The target is the polar-differentiation response regulator DivK from Paraburkholderia.

Target sequence: MCGRILLADHDDDALTCLANLLEGMGYETASTRSRDELLQAARDFQPNVVIVDHAMPGMDRHGVTAVLRARNPGHTMLLIALTGWGRSSDGDALIAAGYDVHLVKPVGVDQLRFILSMIDA

Starting binder sequence: MSLKEKKKEVRKLLDEAEKAYEEYRKNPKDFGIKKEYEKLAMETGKLIMEVIREDKKFLSPLKDPLEVYRVLFGGKEGLGKVKEWLELLN

Predicted starting complex, target first:
């Protein structure tokens, strides 16, 4: 029915903006601001999609995606990494780190609707 | 657009997406090139999902519907599955 989306970003304004947008689309959201908070919330919230700002401390290590999947066996999660302007956008490295999708900010409303509609199918 | 026409268009869009991704790899700091790829990948994905809804056999090279994301947004490794899809289009 309606998907659960877990957000991770150390920028409170970015979290609020994205959460409001997703909730306006009818999704349930949870927001986190650290690696430890993200790992705990994934277990408690059981999200269908996890959207992570890859600039958040600790997120550039391989262990995060592996831990998310290992702690939630049998539960399929789509792991999305977001990167900002001016960074080297190395999507192959992010996929190798265990993310399913890499997007460069800003992420458009239509792009979000598309990605989220595919998990609701 | 008929199912046959949609399958033909998917092949065309996959070819375009592959070319766009290679331009991104050559210019990884170019925001515009990356966003153009993301837009093209979205258009391609929308049409693939239409084809899958009408012909679930088209999904068979993929293990589940989430693999569509991995093919279109998963970089070089994802795009390597394009050929499997193209076999279904022929």
């Amino acid at each position: 029915m309606c998907g659960r989306i877990l957000l991770a970003d150390h920028d409170d304004d970015a979290l609020t903006c994205l959460a409001n947008l997703l909730e306006g689309m009818g999704y349930e959201t949870a927001s986190t601001r650290s690696r430890d908070e993200l790992l705990q919330a994934a277990r408690d919230f059981q999200p269908n999609v996890v959207i992570v700002d890859h600039a958040m401390p600790g997120m550039d290590r391989h262990g995060v995606t592996a831990v998310l999947r290992a702690r939630n066996p049998g539960h399929t999660m789509l792991l999305i990494a977001l990167t900002g302007w001016g960074r080297s956008s190395d999507g192959d490295a992010l996929i190798a780190a265990g993310y399913d999708v890499h997007l460069v900010k800003p992420v458009g409303v239509d792009q979000l609707r598309f990605i989220l509609s595919m998990i609701d199918a | 657009m008929s199912l046959k026409e949609k399958k033909k268009e998917v092949r065309k869009l996959l070819d375009e997406a592959e070319k766009a991704y290679e331009e991104y790899r050559k210019n990884p700091k170019d925001f515009g090139i990356k966003k153009e790829y993301e837009k093209l990948a979205m258009e391609t994905g929308k049409l693939i999902m239409e084809v899958i809804r009408e012909d679930k056999k088209f999904l068979s090279p993929l293990k589940d519907p989430l693999e569509v994301y991995r093919v279109l947004f998963g970089g070089k490794e994802g795009l390597g599955k394009v050929k499997e899809w193209l076999e279904l289009l022929n």

All structures and outcomes here are computed predictions of the binding interface, not measurements.

## Variant 1: positions 41 and 69

The first binder mutations are Ala41→Gln + Tyr69→Leu. The starting design has no reliable placement on DivK, so neither original residue has known partners. The variant outperforms it in silico and becomes the best design so far. Gln41 hydrogen-bonds to the target's Gln111, while Leu69 lies against the target's Ile115 and Met118. Pairing amide with amide and leucine with hydrophobic side chains plausibly settles the binder, though either could matter more.

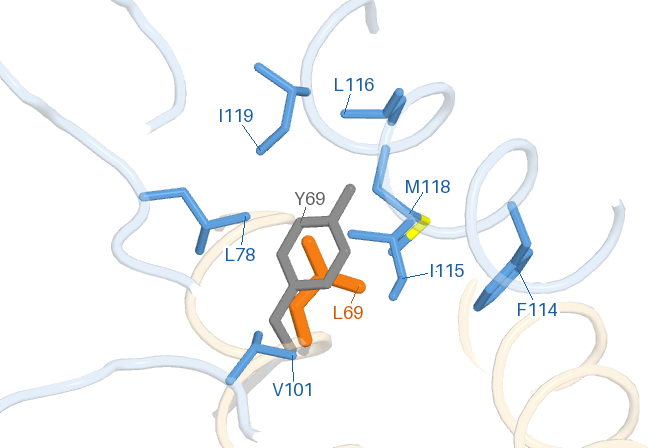
Tyr69→Leu, with the old side chain gray, the new one orange and target residues, including Ile115, Met118 and Ile119, blue. Each close-up shows one of several predicted models, with close polar atoms joined by dashes; the description keeps to bonds found in a majority of the models.

## Variant 2: positions 31 and 74

In Phe31→Lys + Gly74→Ile, the phenylalanine being replaced rests on the target's Trp85 and Pro106, and the glycine grazes its Asp92 and Ile95. Predicted affinity is lower, and the binder no longer docks convincingly. Lysine may be a poor substitute for ring stacking, or isoleucine may strain a loop that suits glycine.

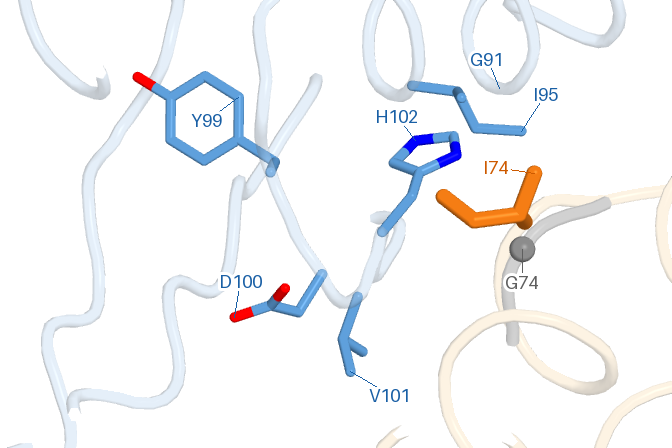
Gly74→Ile beside the target's Ile95, Asp100 and His102.

## Variant 3: positions 31, 70 and 73

Next comes Phe31→Thr + Arg70→Ile + Phe73→Met. Phe31 contacts the target's Trp85 and Pro106, Arg70 forms a salt bridge with its Asp100, and Phe73 sits among its Val101, Leu103, Gln111, Phe114 and Ile115. This variant underperforms in silico, and its placement is uncertain. Losing two aromatic rings and a charge pair at once probably removes too much anchoring.

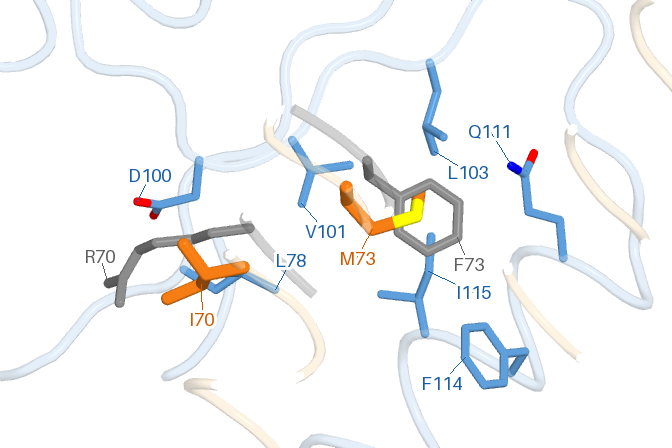
Phe73→Met and Arg70→Ile, with the target's Asp100, Val101, Phe114 and Ile115.

## Variant 4: positions 28 and 70

Pro28→Gly + Arg70→Gln changes a loop proline touching the target's Gly86 and the arginine paired with its Asp100. Predicted affinity is about the same, and the mutations are not kept. Gln70 hydrogen-bonds to the target's Asp100, and Gly28 only brushes its Trp85. The binder's Lys34 and Met42 lose their packing on the target's Trp85 and Gln111, respectively. A neutral hydrogen-bond donor can apparently stand in for the salt bridge.

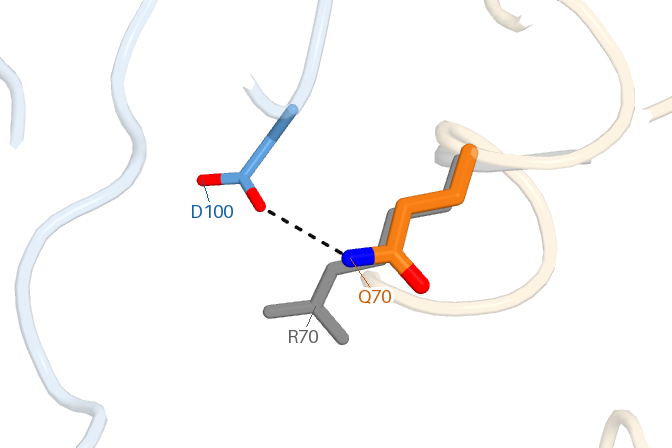
Arg70→Gln next to the target's Asp100.

## Variant 5: positions 30 and 41

With Asp30→Tyr + Gln41→Pro, the residues at stake are an aspartate at the edge of the target's Trp85 and the glutamine bonded to its Gln111. Predicted affinity is much lower, and no dependable docking emerges. Proline cannot donate that hydrogen bond and tends to break helices, making it the likelier cause, although the bulky tyrosine may contribute.

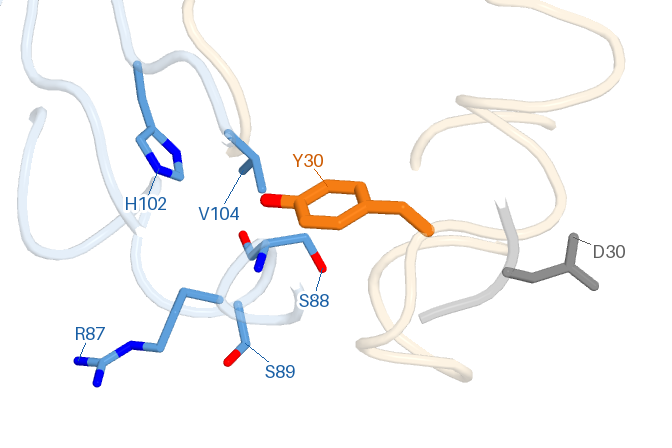
Asp30→Tyr, with the variant laid onto the earlier design's pose, near the target's Arg87, Ser88 and Val104.

## Variant 6: positions 24 and 66

Tyr24→Phe + Leu66→Arg replaces a tyrosine in faint contact with the target's Val104 and a leucine lying on its Ile119. The pair outperforms the best design so far in silico and is carried forward. Phe24 now packs against the target's Val104, and Arg66 spans its Thr76, Leu78 and Ile119. Dropping the hydroxyl may ease the ring's approach to valine, while arginine's long aliphatic stem can cover more surface than leucine.

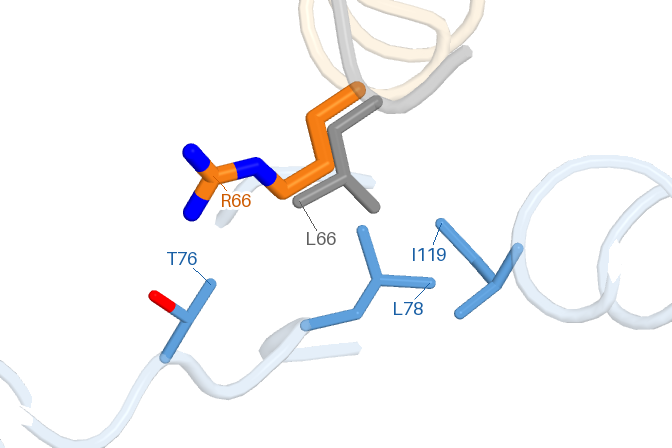
Leu66→Arg with the target's Thr76, Leu78 and Ile119.

## Variant 7: position 34

Lys34→Val alters a lysine that leans on the target's Val104 and hydrogen-bonds to the backbone of its Val104 and Pro106. Predicted affinity is essentially unchanged, so lysine stays. Val34 packs on the target's Trp85 instead, and the binder's Gln41 loses its hydrogen bond. Meanwhile the binder's Tyr21 and Phe24 gain hydrogen bonds to the target's Asp92 and Ser88, respectively, and its Glu77 moves away from that aspartate. These shifts may offset the lost bonds.

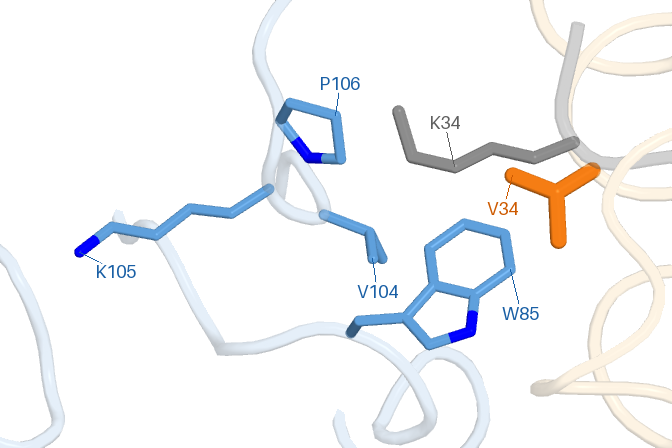
Lys34→Val among the target's Trp85, Val104 and Pro106.

## Variant 8: positions 39 and 65

In Lys39→Arg + Pro65→Arg, the lysine has no consistent target partner and the proline touches the target's Met118. Predicted affinity is higher, and both mutations are kept. Arg39 still makes no lasting contact, but Arg65 lies along the target's Met118 and Ala121 and hydrogen-bonds to the latter's backbone. The shifts at the binder's Tyr21, Phe24 and Glu77 seen in variant 7 recur. Since those brought no net gain before, Arg65's reach is the more plausible explanation, though it is not tested alone.

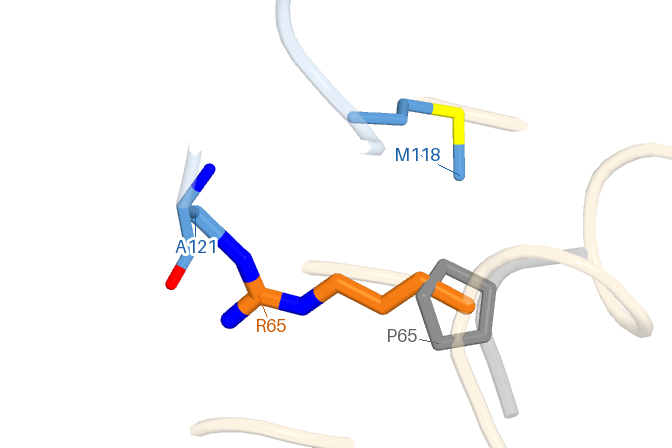
Pro65→Arg beside the target's Met118 and Ala121.

## Variant 9: positions 38 and 74

Glu38→Arg + Gly74→Arg changes a glutamate resting on the target's Gln111 and a glycine skimming its Asp92, Ile95 and Asp100. The variant underperforms badly in silico. Yet Arg38 hydrogen-bonds to the target's Gln111 and Pro106 backbone, and Arg74 meets its Ile95. Elsewhere, the binder's Tyr21 and Phe24 lose their hydrogen bonds, and its Glu77 again approaches the target's like-charged Asp92. Two long side chains may displace the binder; both replacements of Gly74 so far would fit a need for glycine in that loop.

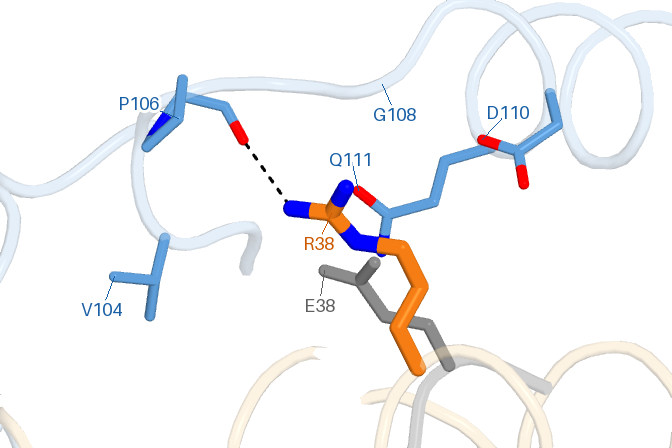
Glu38→Arg near the target's Pro106, Asp110 and Gln111.

## Variant 10: positions 25 and 34

The mutations here are Arg25→Leu + Lys34→Arg. Arg25 only just reaches the target's Ser88 and Asp92, while Lys34 packs on its Trp85 and Val104 and bonds to the backbone of its Val104 and Pro106. Predicted affinity comes out lower. Leu25 settles on the target's Ser88, and Arg34 adds a bond to its Lys105 backbone but gives up the packing. The binder's Tyr21 and Phe24 lose their hydrogen bonds, and its Lys29 leaves the target's Gly86. As valine was tolerated at position 34, packing there may matter more than hydrogen bonds.

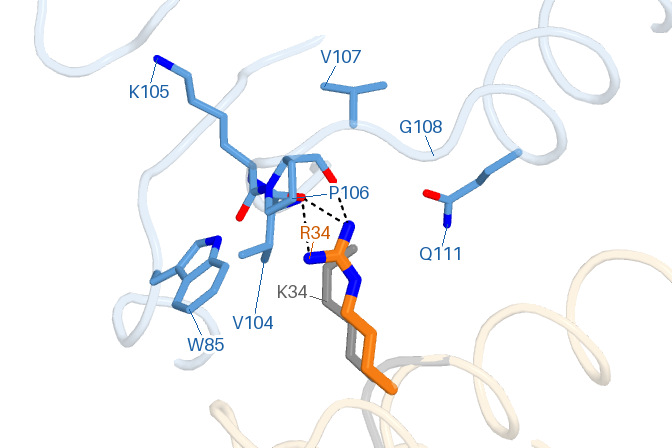
Lys34→Arg with the target's Trp85, Val104, Lys105 and Pro106.

## Variant 11: positions 21, 29 and 45

Tyr21→Pro + Lys29→Ile + Gly45→Ile replaces a tyrosine bonded to the target's Asp92, a lysine lying across its Trp85 and Gly86, and a glycine just within reach of its Phe114. The result is a far lower predicted affinity. Pro21 has no stable partner, Ile29 scarcely meets the target's Trp85, and the binder's Phe24 leaves the target's Ser88. Ile45 and the binder's Met49 do gain contact with the target's Phe114. Proline within the first helix is a likely culprit, but Ile29 or an oversized Ile45 could share the blame.

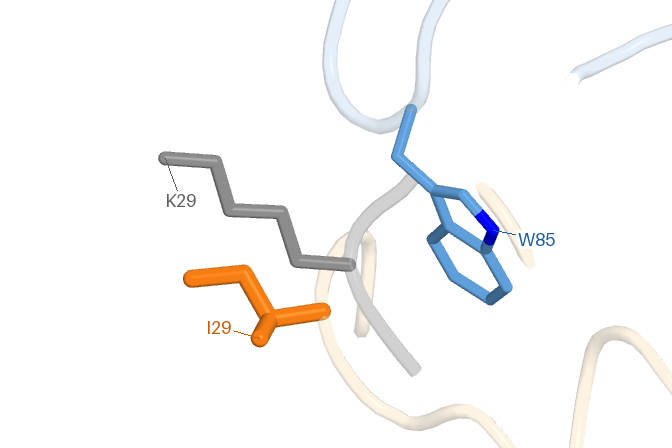
Lys29→Ile by the target's Trp85, with the old binder laid onto the new pose.

## Variant 12: positions 45, 77 and 87

In Gly45→Ala + Glu77→Lys + Glu87→Asp, Gly45 starts in marginal contact with the target's Phe114, Glu77 grazes its Asp92 and Ile95, and Glu87 has no regular partner. Predicted affinity is higher, and all three are carried forward.

Ala45 packs on the target's Phe114, Lys77 lies against its Asp92 with a hydrogen bond involving backbone, and Asp87 stays out of contact. The binder's Arg65 gains a bond to the target's Met118 backbone and its Arg70 reaches the target's Ile95, while its Tyr21 and Phe24 lose their hydrogen bonds. Alanine probably fills a small gap and steadies the helix, and lysine should suit an acidic neighbor better than glutamate does.

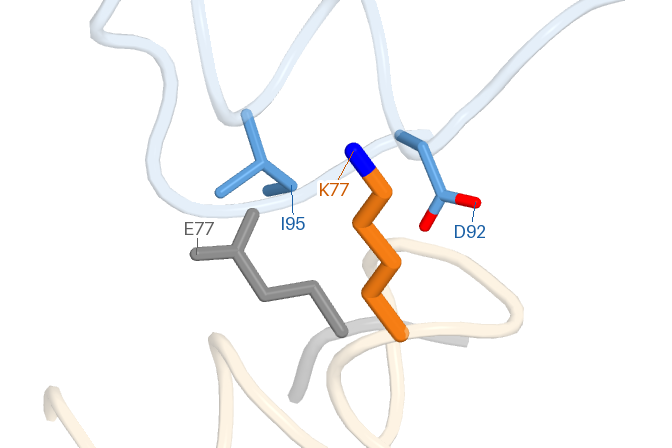
Glu77→Lys beside the target's Asp92 and Ile95.

## Variant 13: position 64

Asp64→Ser changes a loop residue with no persistent target contact. It outperforms the best design so far in silico and is kept. Ser64 does not engage DivK either, but the binder's Leu69 now also touches the target's Ile119. The effect is presumably indirect, perhaps through how serine caps the third helix.

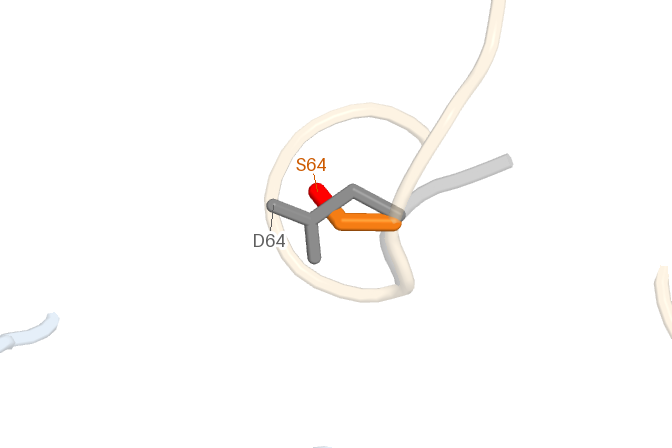
Asp64→Ser, with no target residue close enough to be drawn.

## Variant 14: position 53

Arg53→Lys concerns a second-helix residue that has no steady partner on DivK. Predicted affinity holds about level, and arginine is retained. Lys53 also stays clear of the target, as might be expected of a conservative swap outside the interface. A new backbone hydrogen bond between the binder's Arg25 and the target's Ser88 brings no evident benefit.

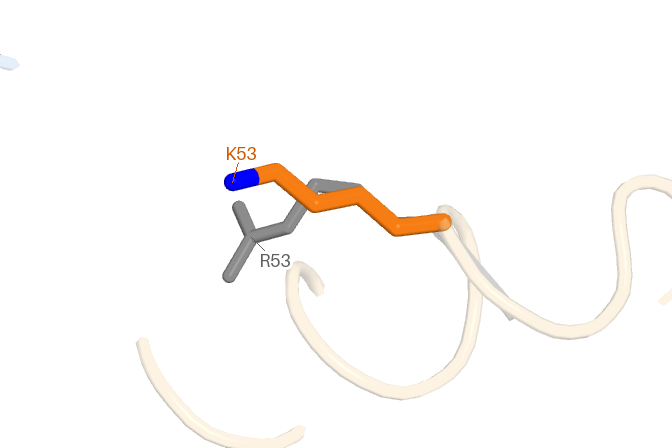
Arg53→Lys, with no target residue within drawing range.

## Variant 15: position 25

Arg25→Met replaces an arginine that lightly touches the target's Ser88 and Ser89. With this single mutation predicted affinity is higher, giving a new best design so far. Met25 packs on the target's Ser88 and makes a backbone hydrogen bond with it. Such a bond did little in variant 14, so the fit of a flexible, uncharged side chain is the likelier reason. Leucine also packed here in variant 10, where Arg34 may have masked any benefit.

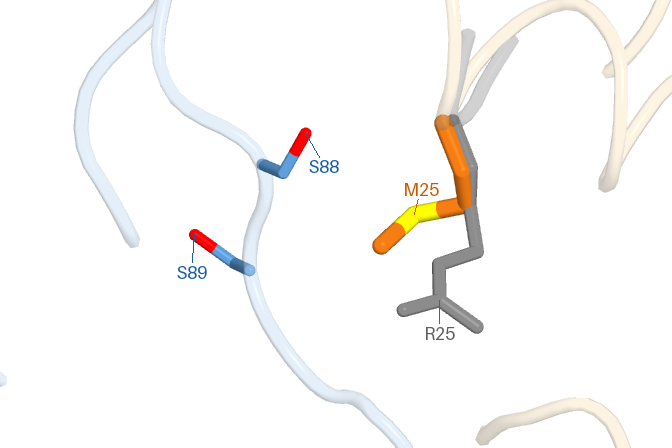
Arg25→Met against the target's Ser88 and Ser89.

## Variant 16: positions 25 and 69

Met25→Arg + Leu69→Phe changes the methionine on the target's Ser88 and the leucine nestled among its Leu78, Ile115, Met118 and Ile119. In silico, the variant underperforms by a wide margin. Arg25 returns to glancing contact. Phe69 keeps leucine's partners and adds the target's Val101, and the binder's Arg65 and Arg70 gain hydrogen bonds to target backbone. However, the binder's Arg65 and Val68 lose their packing on the target's Met118, and its Phe73 leaves the target's Gln111. Undoing Met25 probably explains only part of the drop, suggesting that the ring crowds its neighbors out of place.

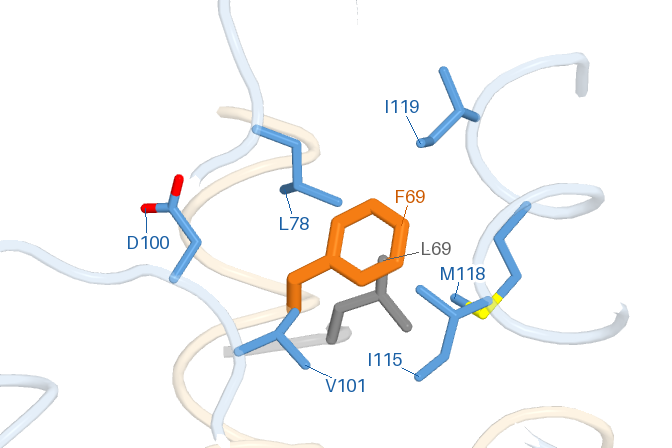
Leu69→Phe among the target's Leu78, Val101, Ile115, Met118 and Ile119.

## Variant 17: positions 21 and 38

In Tyr21→Leu + Glu38→Asp, the tyrosine now only brushes the target's Ser89 and Gly91, and the glutamate rests on its Gln111. Predicted affinity is much lower. Leu21 finds no consistent partner, Asp38 hardly reaches the target's Gln111, and the binder's Met25 loses its bond to the target's Ser88. Aspartate may be too short, and tyrosine may help position the first helix, but these modest contact changes do not fully explain so large a drop.

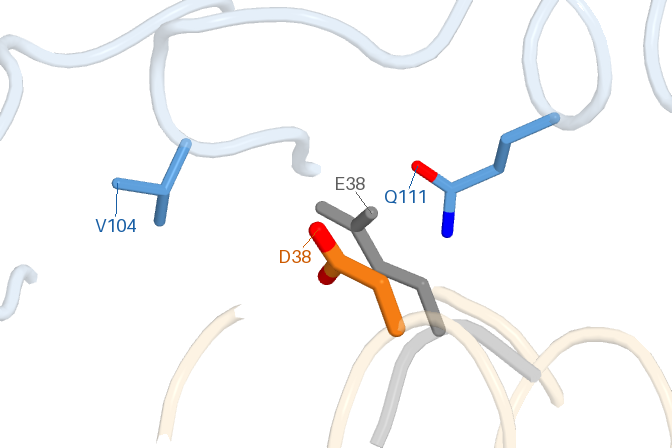
Glu38→Asp near the target's Val104 and Gln111.

## What the predictions favor

The best design overall is variant 15, which docks confidently and far outperforms the starting design in silico.

Final binder sequence: MSLKEKKKEVRKLLDEAEKAYEEFMKNPKDFGIKKEYERLQMETAKLIMEVIREDKKFLSPLKSRREVLRVLFGGKKGLGKVKEWLDLLN

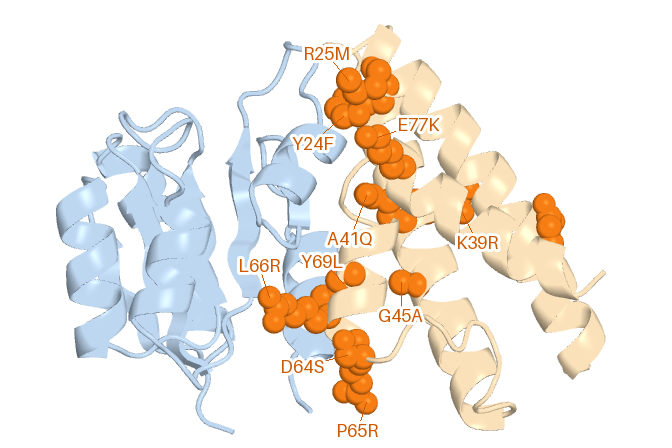
The whole final complex, with the target pale blue, the binder pale orange and side chains that differ from the start as orange spheres.

The predictions favor a snug hydrophobic cover over the target's Leu78, Val101, Phe114, Ile115, Met118 and Ile119. The binder supplies it with Leu69 and Phe73, flanked by Met42, a small Ala45, Met49, Val68 and the stems of Lys46, Arg65 and Arg66. Leucine appears to suit position 69 better than an aromatic ring.

Around that patch, the models favor polar side chains of the right length and charge. The binder's Glu38 and Gln41 meet the target's Gln111, its Lys76 and Lys77 face the target's Asp92, and its Arg70 pairs with the target's Asp100, where glutamine also seems to serve. Along the target's Trp85, Ser88 and Val104, close packing looks most useful, provided by the binder's Phe24, Met25, Lys29 and Lys34.

The predictions argue against proline within the first two helices, large residues at binder position 74, and replacing the binder's Tyr21, Phe31 or Glu38, although each of these was tried only alongside other mutations. They also suggest avoiding added bulk or hydrogen bonds that come at the cost of neighboring packing.